The target was a cupin type-1 domain-containing protein.

Target sequence: MAIIILKPGGIRQPHWHPFAWEMNFVVSGKAEWSVVGTSGQHDSFIAKAGDLVFVPRGYFHYFANADKYEDLKVLIVFNSGLAVSADDIGIVASLNGIPTDILAASFNMPKAYFDKLPRNLTQTSIILRNGAKP

Starting binder sequence: GSFQFFVFVINVNGIGGDTERVVKIVALILALLFKYIDDGEMNQEFFEEIAELVSEVIREASERPDMDDEELAEFIVRKVERFLPRYFQ

Backbone model:
Amino acid sequence: MAIIILKPGGIRQPHWHPFAWEMNFVVSGKAEWSVVGTSGQHDSFIAKAGDLVFVPRGYFHYFANADKYEDLKVLIVFNSGLAVSADDIGIVASLNGIPTDILAASFNMPKAYFDKLPRNLTQTSIILRNGAKP
Amino acid sequence: GSFQFFVFVINVNGIGGDTERVVKIVALILALLFKYIDDGEMNQEFFEEIAELVSEVIREASERPDMDDEELAEFIVRKVERFLPRYFQ
């Protein structure tokens, strides 16, 4: 169980949890979410105070503060007994772990675009929108 | 053959008054349910039923603002126990 507070411009980076589903309750503020799963299941939506958001086990997702001025506060509960906070596979770590020729083939784009991706980024769960102030 | 939409978000109607008290209610409900919910048992219908339980408890607690934290916790435990026999006995 955790409470996450995101300032305007804050993002919980795209990620998934191999071992747990999560139940989110928006305590205050406004969030944007995308959830991507199997069998064509996906959605992008706005959640606001009083909303429950369910993310099935292993579904890829992010959420971000969708408000310009107010903090976003979210209560998060996982159904795993152990290491749920350590059970976090983020998009940056995922892309850093795949050779750029494979990424290029996956996106049908020249390898040169992917050779420019930084490979040494610090692994963080919370990031900022480009141009956002800390 | 119909296709089915999975709903990832449900409003539980209850943020508008004592936010701290609502957070305690939701946290306790989910913590109690967490013990019994297996990853294979969570589905759309069950998510909808959890949302209904949360909404009901928030509404009922708002009608009894005189309950202190211990009374509120006992109230919530009884609501969750009555909910659980539908899924965990």

Every structure and outcome described here was computed, and none was measured in a laboratory.

## Trial 1

The binder's Phe8 was changed to Ser, Phe34 to Asn and Phe47 to Leu. On the target, Phe8 had lain against Val35, Asp43, Phe45, Pro56 and Tyr59, Phe34 against Val77, Phe78 and Asn79, and Phe47 against Met23, Leu52 and Phe54. Predicted affinity declined from that of the starting design. Ser8 merely grazed the target's Asp51, Leu47 lost the target's Leu52, and Asn34 hydrogen-bonded to the target's backbone. Lost aromatic packing was the likely cost, though no single mutation could be blamed.

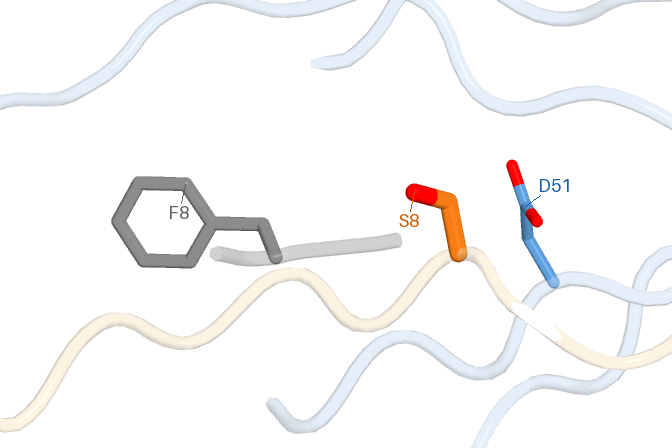
Phe8 to Ser near the target's Asp51, with the old side chain gray, the new one orange and target residues blue. In every panel, a dashed line is a polar contact in that particular model; some don't hold up in repeat predictions, and the text doesn't count them.

## Trial 2

Val7, a binder loop residue without steady target contact, was changed to Ile. With this mutation, affinity was expected to rise, and it was carried forward. Ile7 made no steady contact either, so the interface offered no explanation.

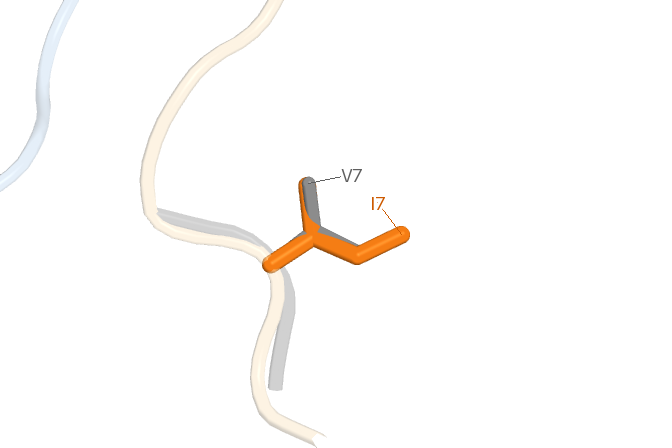
Val7 to Ile, with no target residue near enough to draw.

## Trial 3

Phe6 was changed to Tyr, Thr19 to Val and Leu30 to Met. Phe6 had touched the target's Gln41, Phe54 and Pro56, while in the first helix Thr19 had brushed its Val27 and Leu30 had met its Met23 and Val77. The modelled variant appeared a much weaker binder than the best design so far. It could not be placed reliably on the target, leaving the cause unknown.

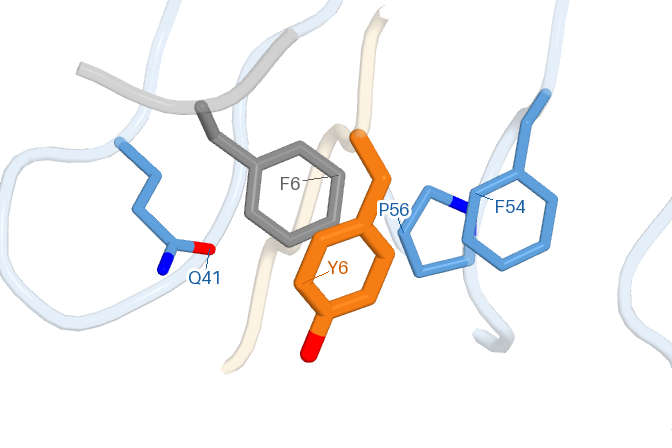
Phe6 to Tyr, overlaid on the earlier pose beside the target's Gln41, Phe54 and Pro56.

## Trial 4

Phe8 was changed to Val, Val9 to Leu and Asn11 to Tyr. Next to the broadly packed Phe8, Val9 of the binder's strand had touched the target's Phe45, Asp51 and Val53, and Asn11 had hydrogen-bonded to its Gly50 and Asp51. The variant was predicted to bind far more loosely. Val8 reached only the target's Phe45 and Asp51, Leu9 moved to its Asp51 and Leu52, and Tyr11 kept neither hydrogen bond. Backbone bonds from binder positions 8 and 10 also vanished, suggesting that the strand no longer paired properly with the target.

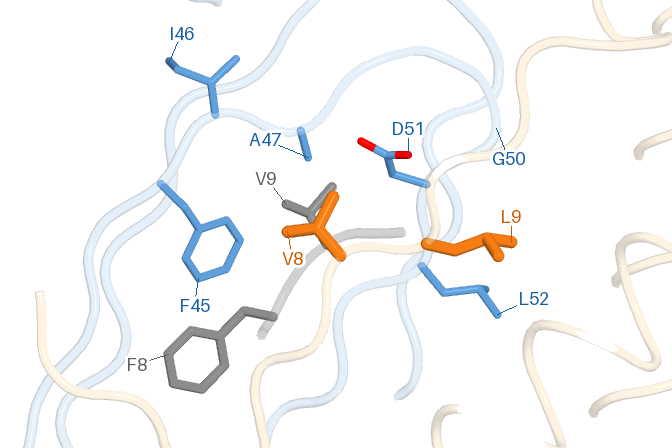
Phe8 to Val and Val9 to Leu near the target's Phe45, Asp51 and Leu52.

## Trial 5

Val9 was changed to Asn, Val12 to Ile and Val23 to Ile. Val9 had covered the target's Phe45 and Val53, Val12 its Phe25 and Leu52, and Val23 its Val27. Computed binding went down sharply. Ile23 kept its contact, but Asn9 only skimmed the target's Asp51, Ile12 touched just its Gly50, and the binder shifted, loosening Phe8. A polar amide probably suited the nonpolar patch under position 9 poorly, though its effect was not isolated.

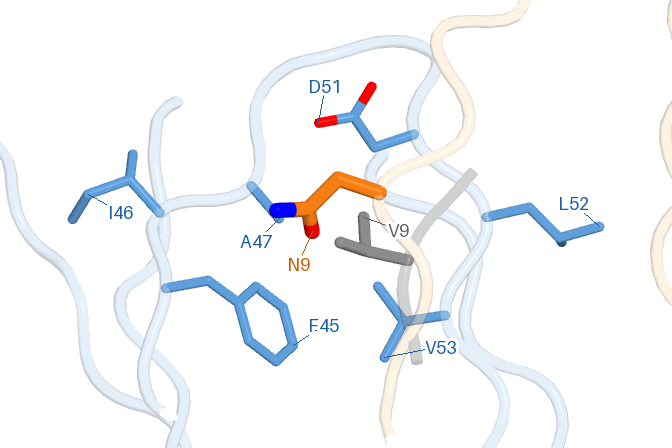
Val9 to Asn beside the target's Phe45, Asp51 and Val53.

## Trial 6

Met42, in a binder loop resting on the target's Trp21 and Phe54, was changed to Ile. Predicted affinity showed no real departure from the best design so far, which was retained. Ile42 met the same rings, suggesting that either hydrophobic side chain would serve.

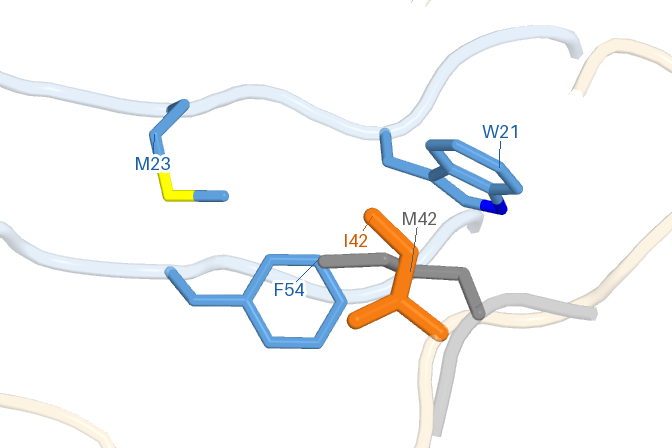
Met42 to Ile beside the target's Trp21, Met23 and Phe54.

## Trial 7

Ile10, whose backbone paired with the target's Leu52, was changed to Leu. With this substitution, affinity was expected to fall. Leu10 lost the hydrogen bond and made only glancing contact with target residues 50 to 52. Isoleucine branches at the beta carbon and favors extended backbones, so it may have held the strand in shape better.

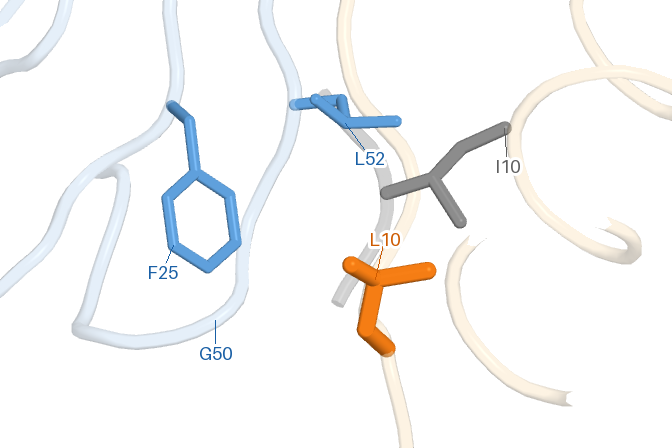
Ile10 to Leu near the target's Phe25, Gly50 and Leu52.

## Trial 8

In the first helix, Phe34 was changed to Ala and Ile37 to Thr. Phe34 had spanned the target's Trp21, Met23 and residues 77 to 79, while Ile37 had no steady partner. The modelled variant appeared a stronger binder, and both mutations were kept. Ala34 touched only the target's Trp21 and Asn79, which Thr37 also brushed. Smaller side chains may have let the helix settle more comfortably, but their contributions could not be separated.

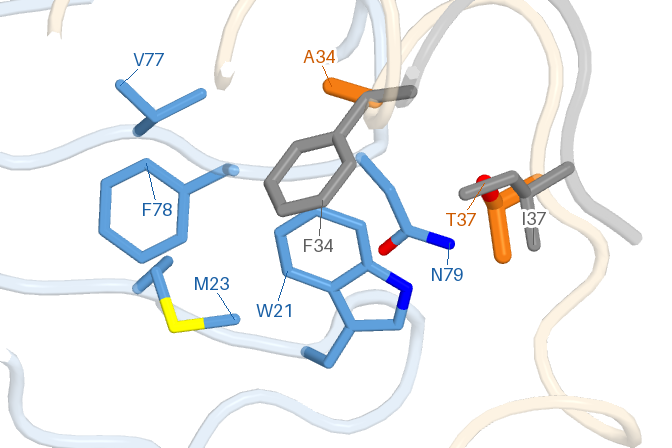
Phe34 to Ala and Ile37 to Thr near the target's Trp21, Val77 and Asn79.

## Trial 9

Asp38 in a loop was changed to Ile, and Gln44 in the second helix to Phe. Neither had steadily touched the target. The variant was predicted to bind more loosely. Ile38 grazed target residues 79 to 81, and Phe44 settled on the target's Phe54 and Pro56. The binder shifted, with Phe6 taking over contacts from Phe8, so the added ring may have displaced a better arrangement.

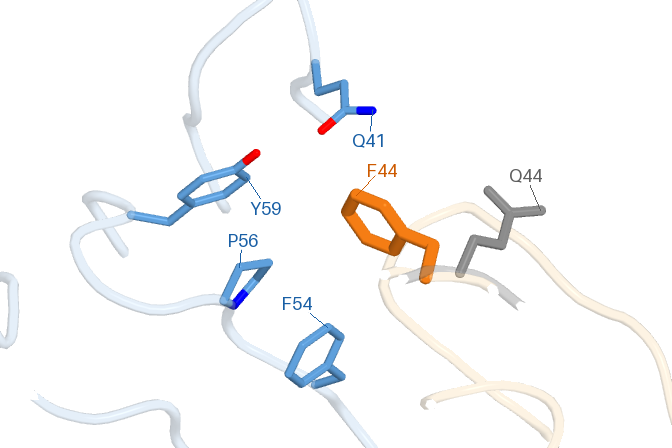
Gln44 to Phe near the target's Phe54, Pro56 and Tyr59.

## Trial 10

Gln4 was changed to Arg, Met42 to Ile and Gln44 to Phe. Gln4 had skimmed target residues 39 to 41, Met42 had touched the target's Trp21 and Phe54, and Gln44 had been free. Computed binding went down. Arg4 met the target's Gln41 and Ile42 kept both partners, while Phe44 again occupied the target's Phe54 and Pro56, and Phe8 again lost contacts. The repetition implicated Phe44, although it was never tested alone.

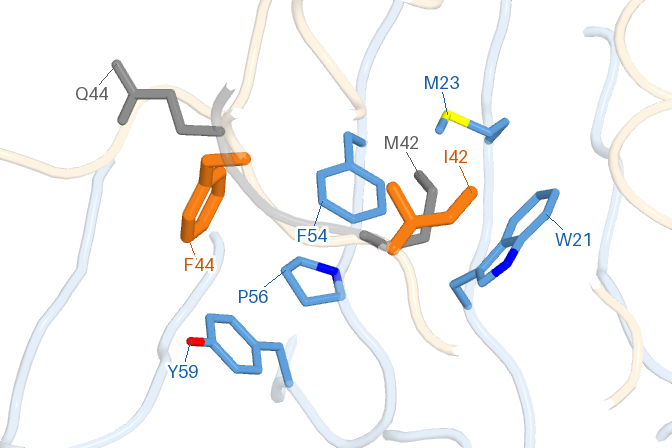
Met42 to Ile and Gln44 to Phe near the target's Trp21, Phe54 and Pro56.

## Trial 11

Ala51, in the second helix and lightly touching the target's Leu52, was changed to Val. Predicted affinity declined. The contact was unchanged and gave no explanation, though valine is generally less suited to helices than alanine.

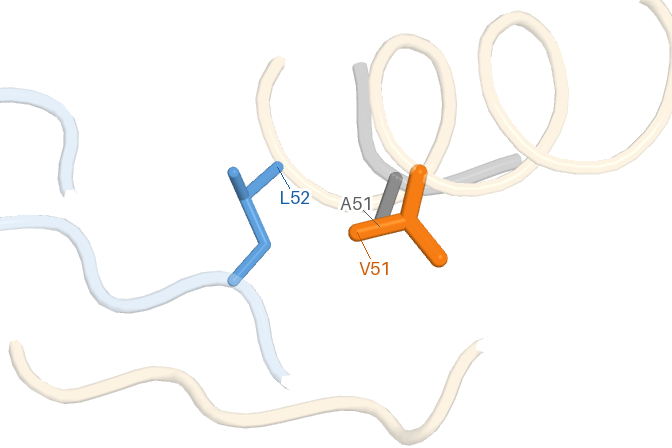
Ala51 to Val beside the target's Leu52.

## Trial 12

Leu30, seated on the target's Met23 and Val77, was changed to Tyr. With this mutation, affinity was expected to fall steeply. Tyr30 added contacts with the target's Asn24, Phe25 and Leu52, including a hydrogen bond to the Asn24 backbone. However, the binder's Val12 lost the target's Phe25, and its Asn11 lost a bond to the target's Gly50. The larger ring probably crowded the site at the strand's expense.

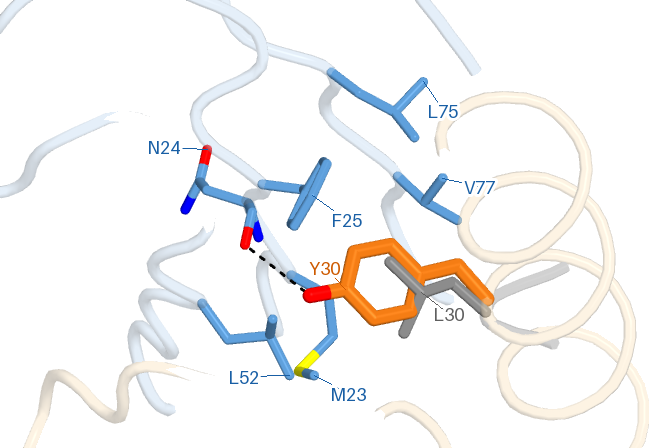
Leu30 to Tyr among the target's Met23, Asn24, Phe25, Leu52 and Val77.

## Trial 13

Phe6 was changed to Trp and Leu30 to Val. Phe6 had touched the target's Gln41, Phe54 and Pro56, and Leu30 its Met23 and Val77. The modelled variant appeared a weaker binder. Trp6 lost the target's Gln41, while Val30 kept both partners and added its Trp21. These small differences did not clearly account for the result.

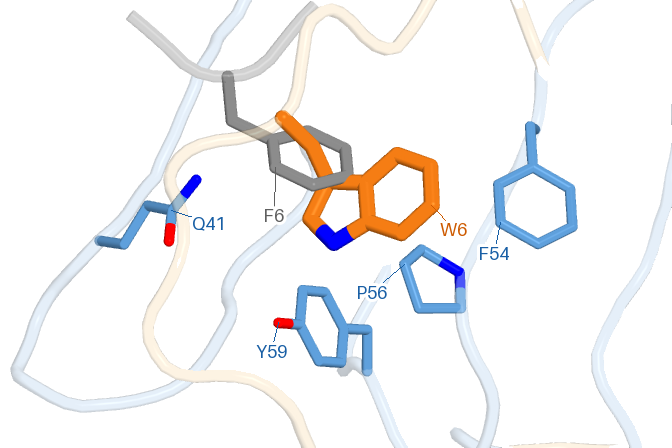
Phe6 to Trp near the target's Gln41, Phe54 and Pro56.

## Trial 14

Val12, just beyond the binder's strand, was changed to Pro. It had touched the target's Phe25 and Leu52 and formed a backbone hydrogen bond with its Gly50. The variant was predicted to bind more loosely. Pro12 made no steady contact, and the binder's Phe8 lost partners too. Proline lacks an amide hydrogen and restricts the backbone, which probably disrupted the pairing.

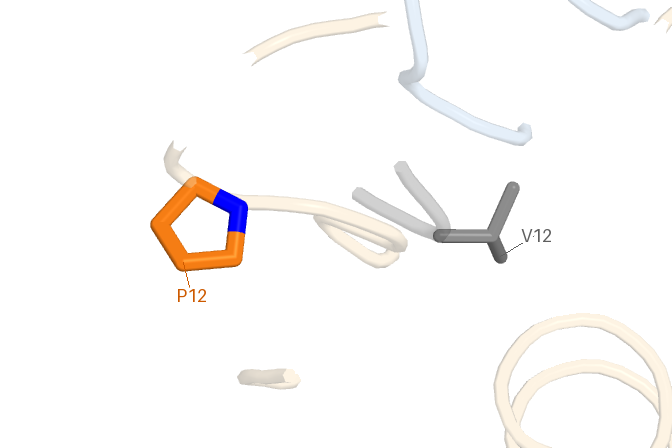
Val12 to Pro, with no target residue near enough to draw.

## Trial 15

Gly1 was changed to Val, Phe8 to Met and Ala27 to Val. Gly1 had been free, Phe8 had filled the site around the target's Val35, Phe45 and Tyr59, and Ala27 had touched its Met1. Computed binding went down sharply. Val1 stayed free and Val27 added the target's Leu75. Met8 kept the backbone bond to the target's Phe54 but packed only against its Phe45 and Pro56, suggesting that a flexible chain was a poor substitute for a ring.

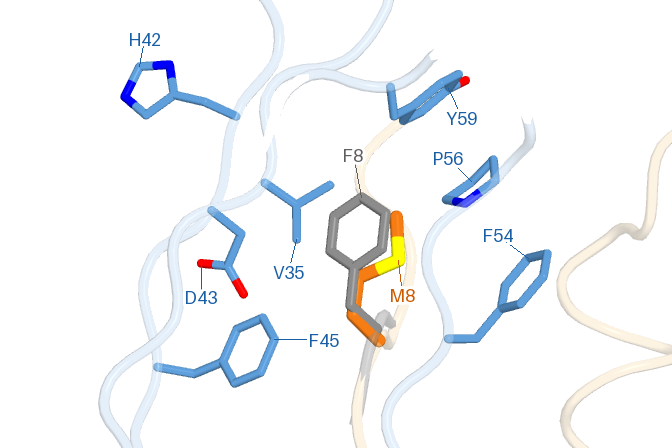
Phe8 to Met near the target's Val35, Phe45, Pro56 and Tyr59.

## Trial 16

Gly1, which had no steady partner, was changed to Ser, and Gln4, which skimmed target residues 39 to 41, to His. Predicted affinity declined. Ser1 remained free, and His4 gained a hydrogen bond to the target's Asp43, so the contacts did not explain the loss.

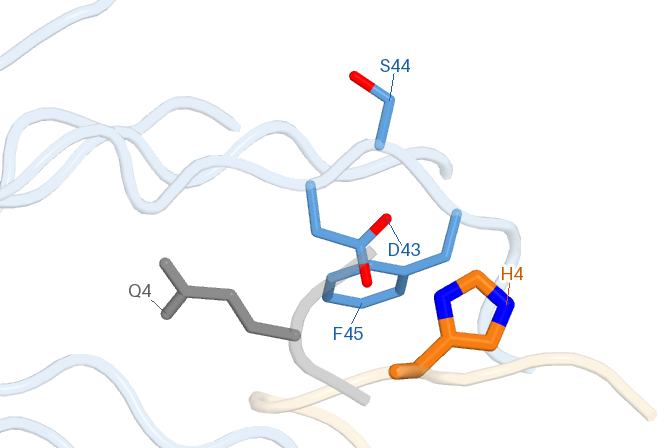
Gln4 to His near the target's Asp43, Ser44 and Phe45.

## Trial 17

Phe8 was changed to Tyr, Asp39 to Gly and Met42 to Ile. Phe8 had occupied its broad site, Asp39 had formed a salt bridge with the target's Arg57, and Met42 had touched its Trp21 and Phe54. With these mutations, affinity was expected to rise, and all three were kept. Tyr8 preserved most of the packing and hydrogen-bonded to the target's Gln41. Gly39 traded the salt bridge for backbone bonds to the target's Arg57 and Asn79, and the binder's Thr37 and Gly40 also bonded to Asn79, perhaps because glycine freed the loop. Ile42 kept its contacts and had been neutral alone, so the gain probably came from Tyr8, Gly39 or both.

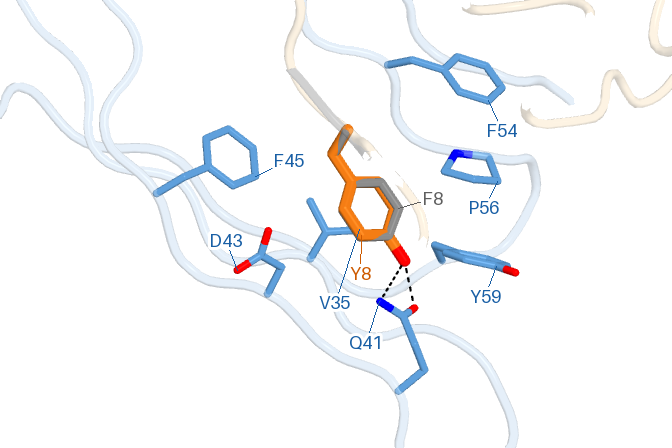
Phe8 to Tyr among the target's Val35, Gln41, Phe45, Pro56 and Tyr59.

## Trial 18

Ala34 was changed to Val and Phe47 to Arg. Ala34 had touched the target's Trp21 and Asn79, and Phe47 its Met23, Leu52 and Phe54. The modelled variant appeared a much weaker binder. Val34 kept its partners, but Arg47 retained only the target's Phe54, and the binder shifted, loosening Tyr8. A charge on this hydrophobic patch was the likelier cause, though Val34 may have contributed.

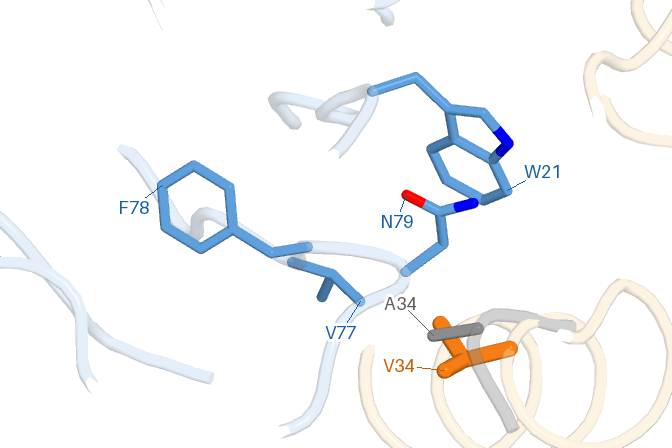
Ala34 to Val near the target's Trp21, Val77 and Asn79.

## What the predictions favored

The best design overall came from trial 17 and carried Val7 to Ile, Phe8 to Tyr, Phe34 to Ala, Ile37 to Thr, Asp39 to Gly and Met42 to Ile. It was predicted to bind far better than the starting design, with a confidently modelled interface.

Final binder sequence: GSFQFFIYVINVNGIGGDTERVVKIVALILALLAKYTDGGEINQEFFEEIAELVSEVIREASERPDMDDEELAEFIVRKVERFLPRYFQ

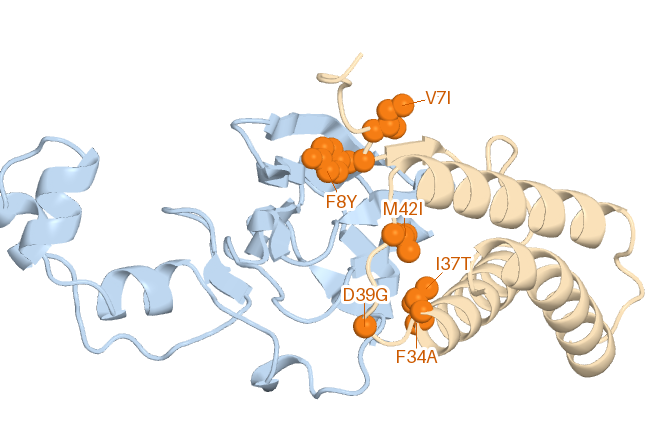
The final complex, with the target pale blue, the binder pale orange and the changed side chains as orange spheres.

The predictions favored a binder that paired its backbone with the target's Gly50, Leu52 and Phe54. This segment did best with an aromatic ring at position 8, beta-branched Val9, Ile10 and Val12, and Asn11 bonded to the target's Asp51. The hydrophobic face around the target's Met23, Leu52, Phe54 and Val77 suited the binder's Leu30 and Phe47, while either Met or Ile served at position 42. Near the target's Trp21, Arg57 and Asn79, the preferred combination was a small Ala34, a polar Thr37 and a flexible Gly39.

The predictions disfavored Leu10, Pro12, Tyr30 and Val51 individually. Less certainly, because other mutations accompanied them, they argued against a nonaromatic residue at binder position 8, a polar one at 9, a ring at 44 and a charge at 47. Added contacts generally did not help when they disturbed the paired strand or the aromatic anchor at position 8.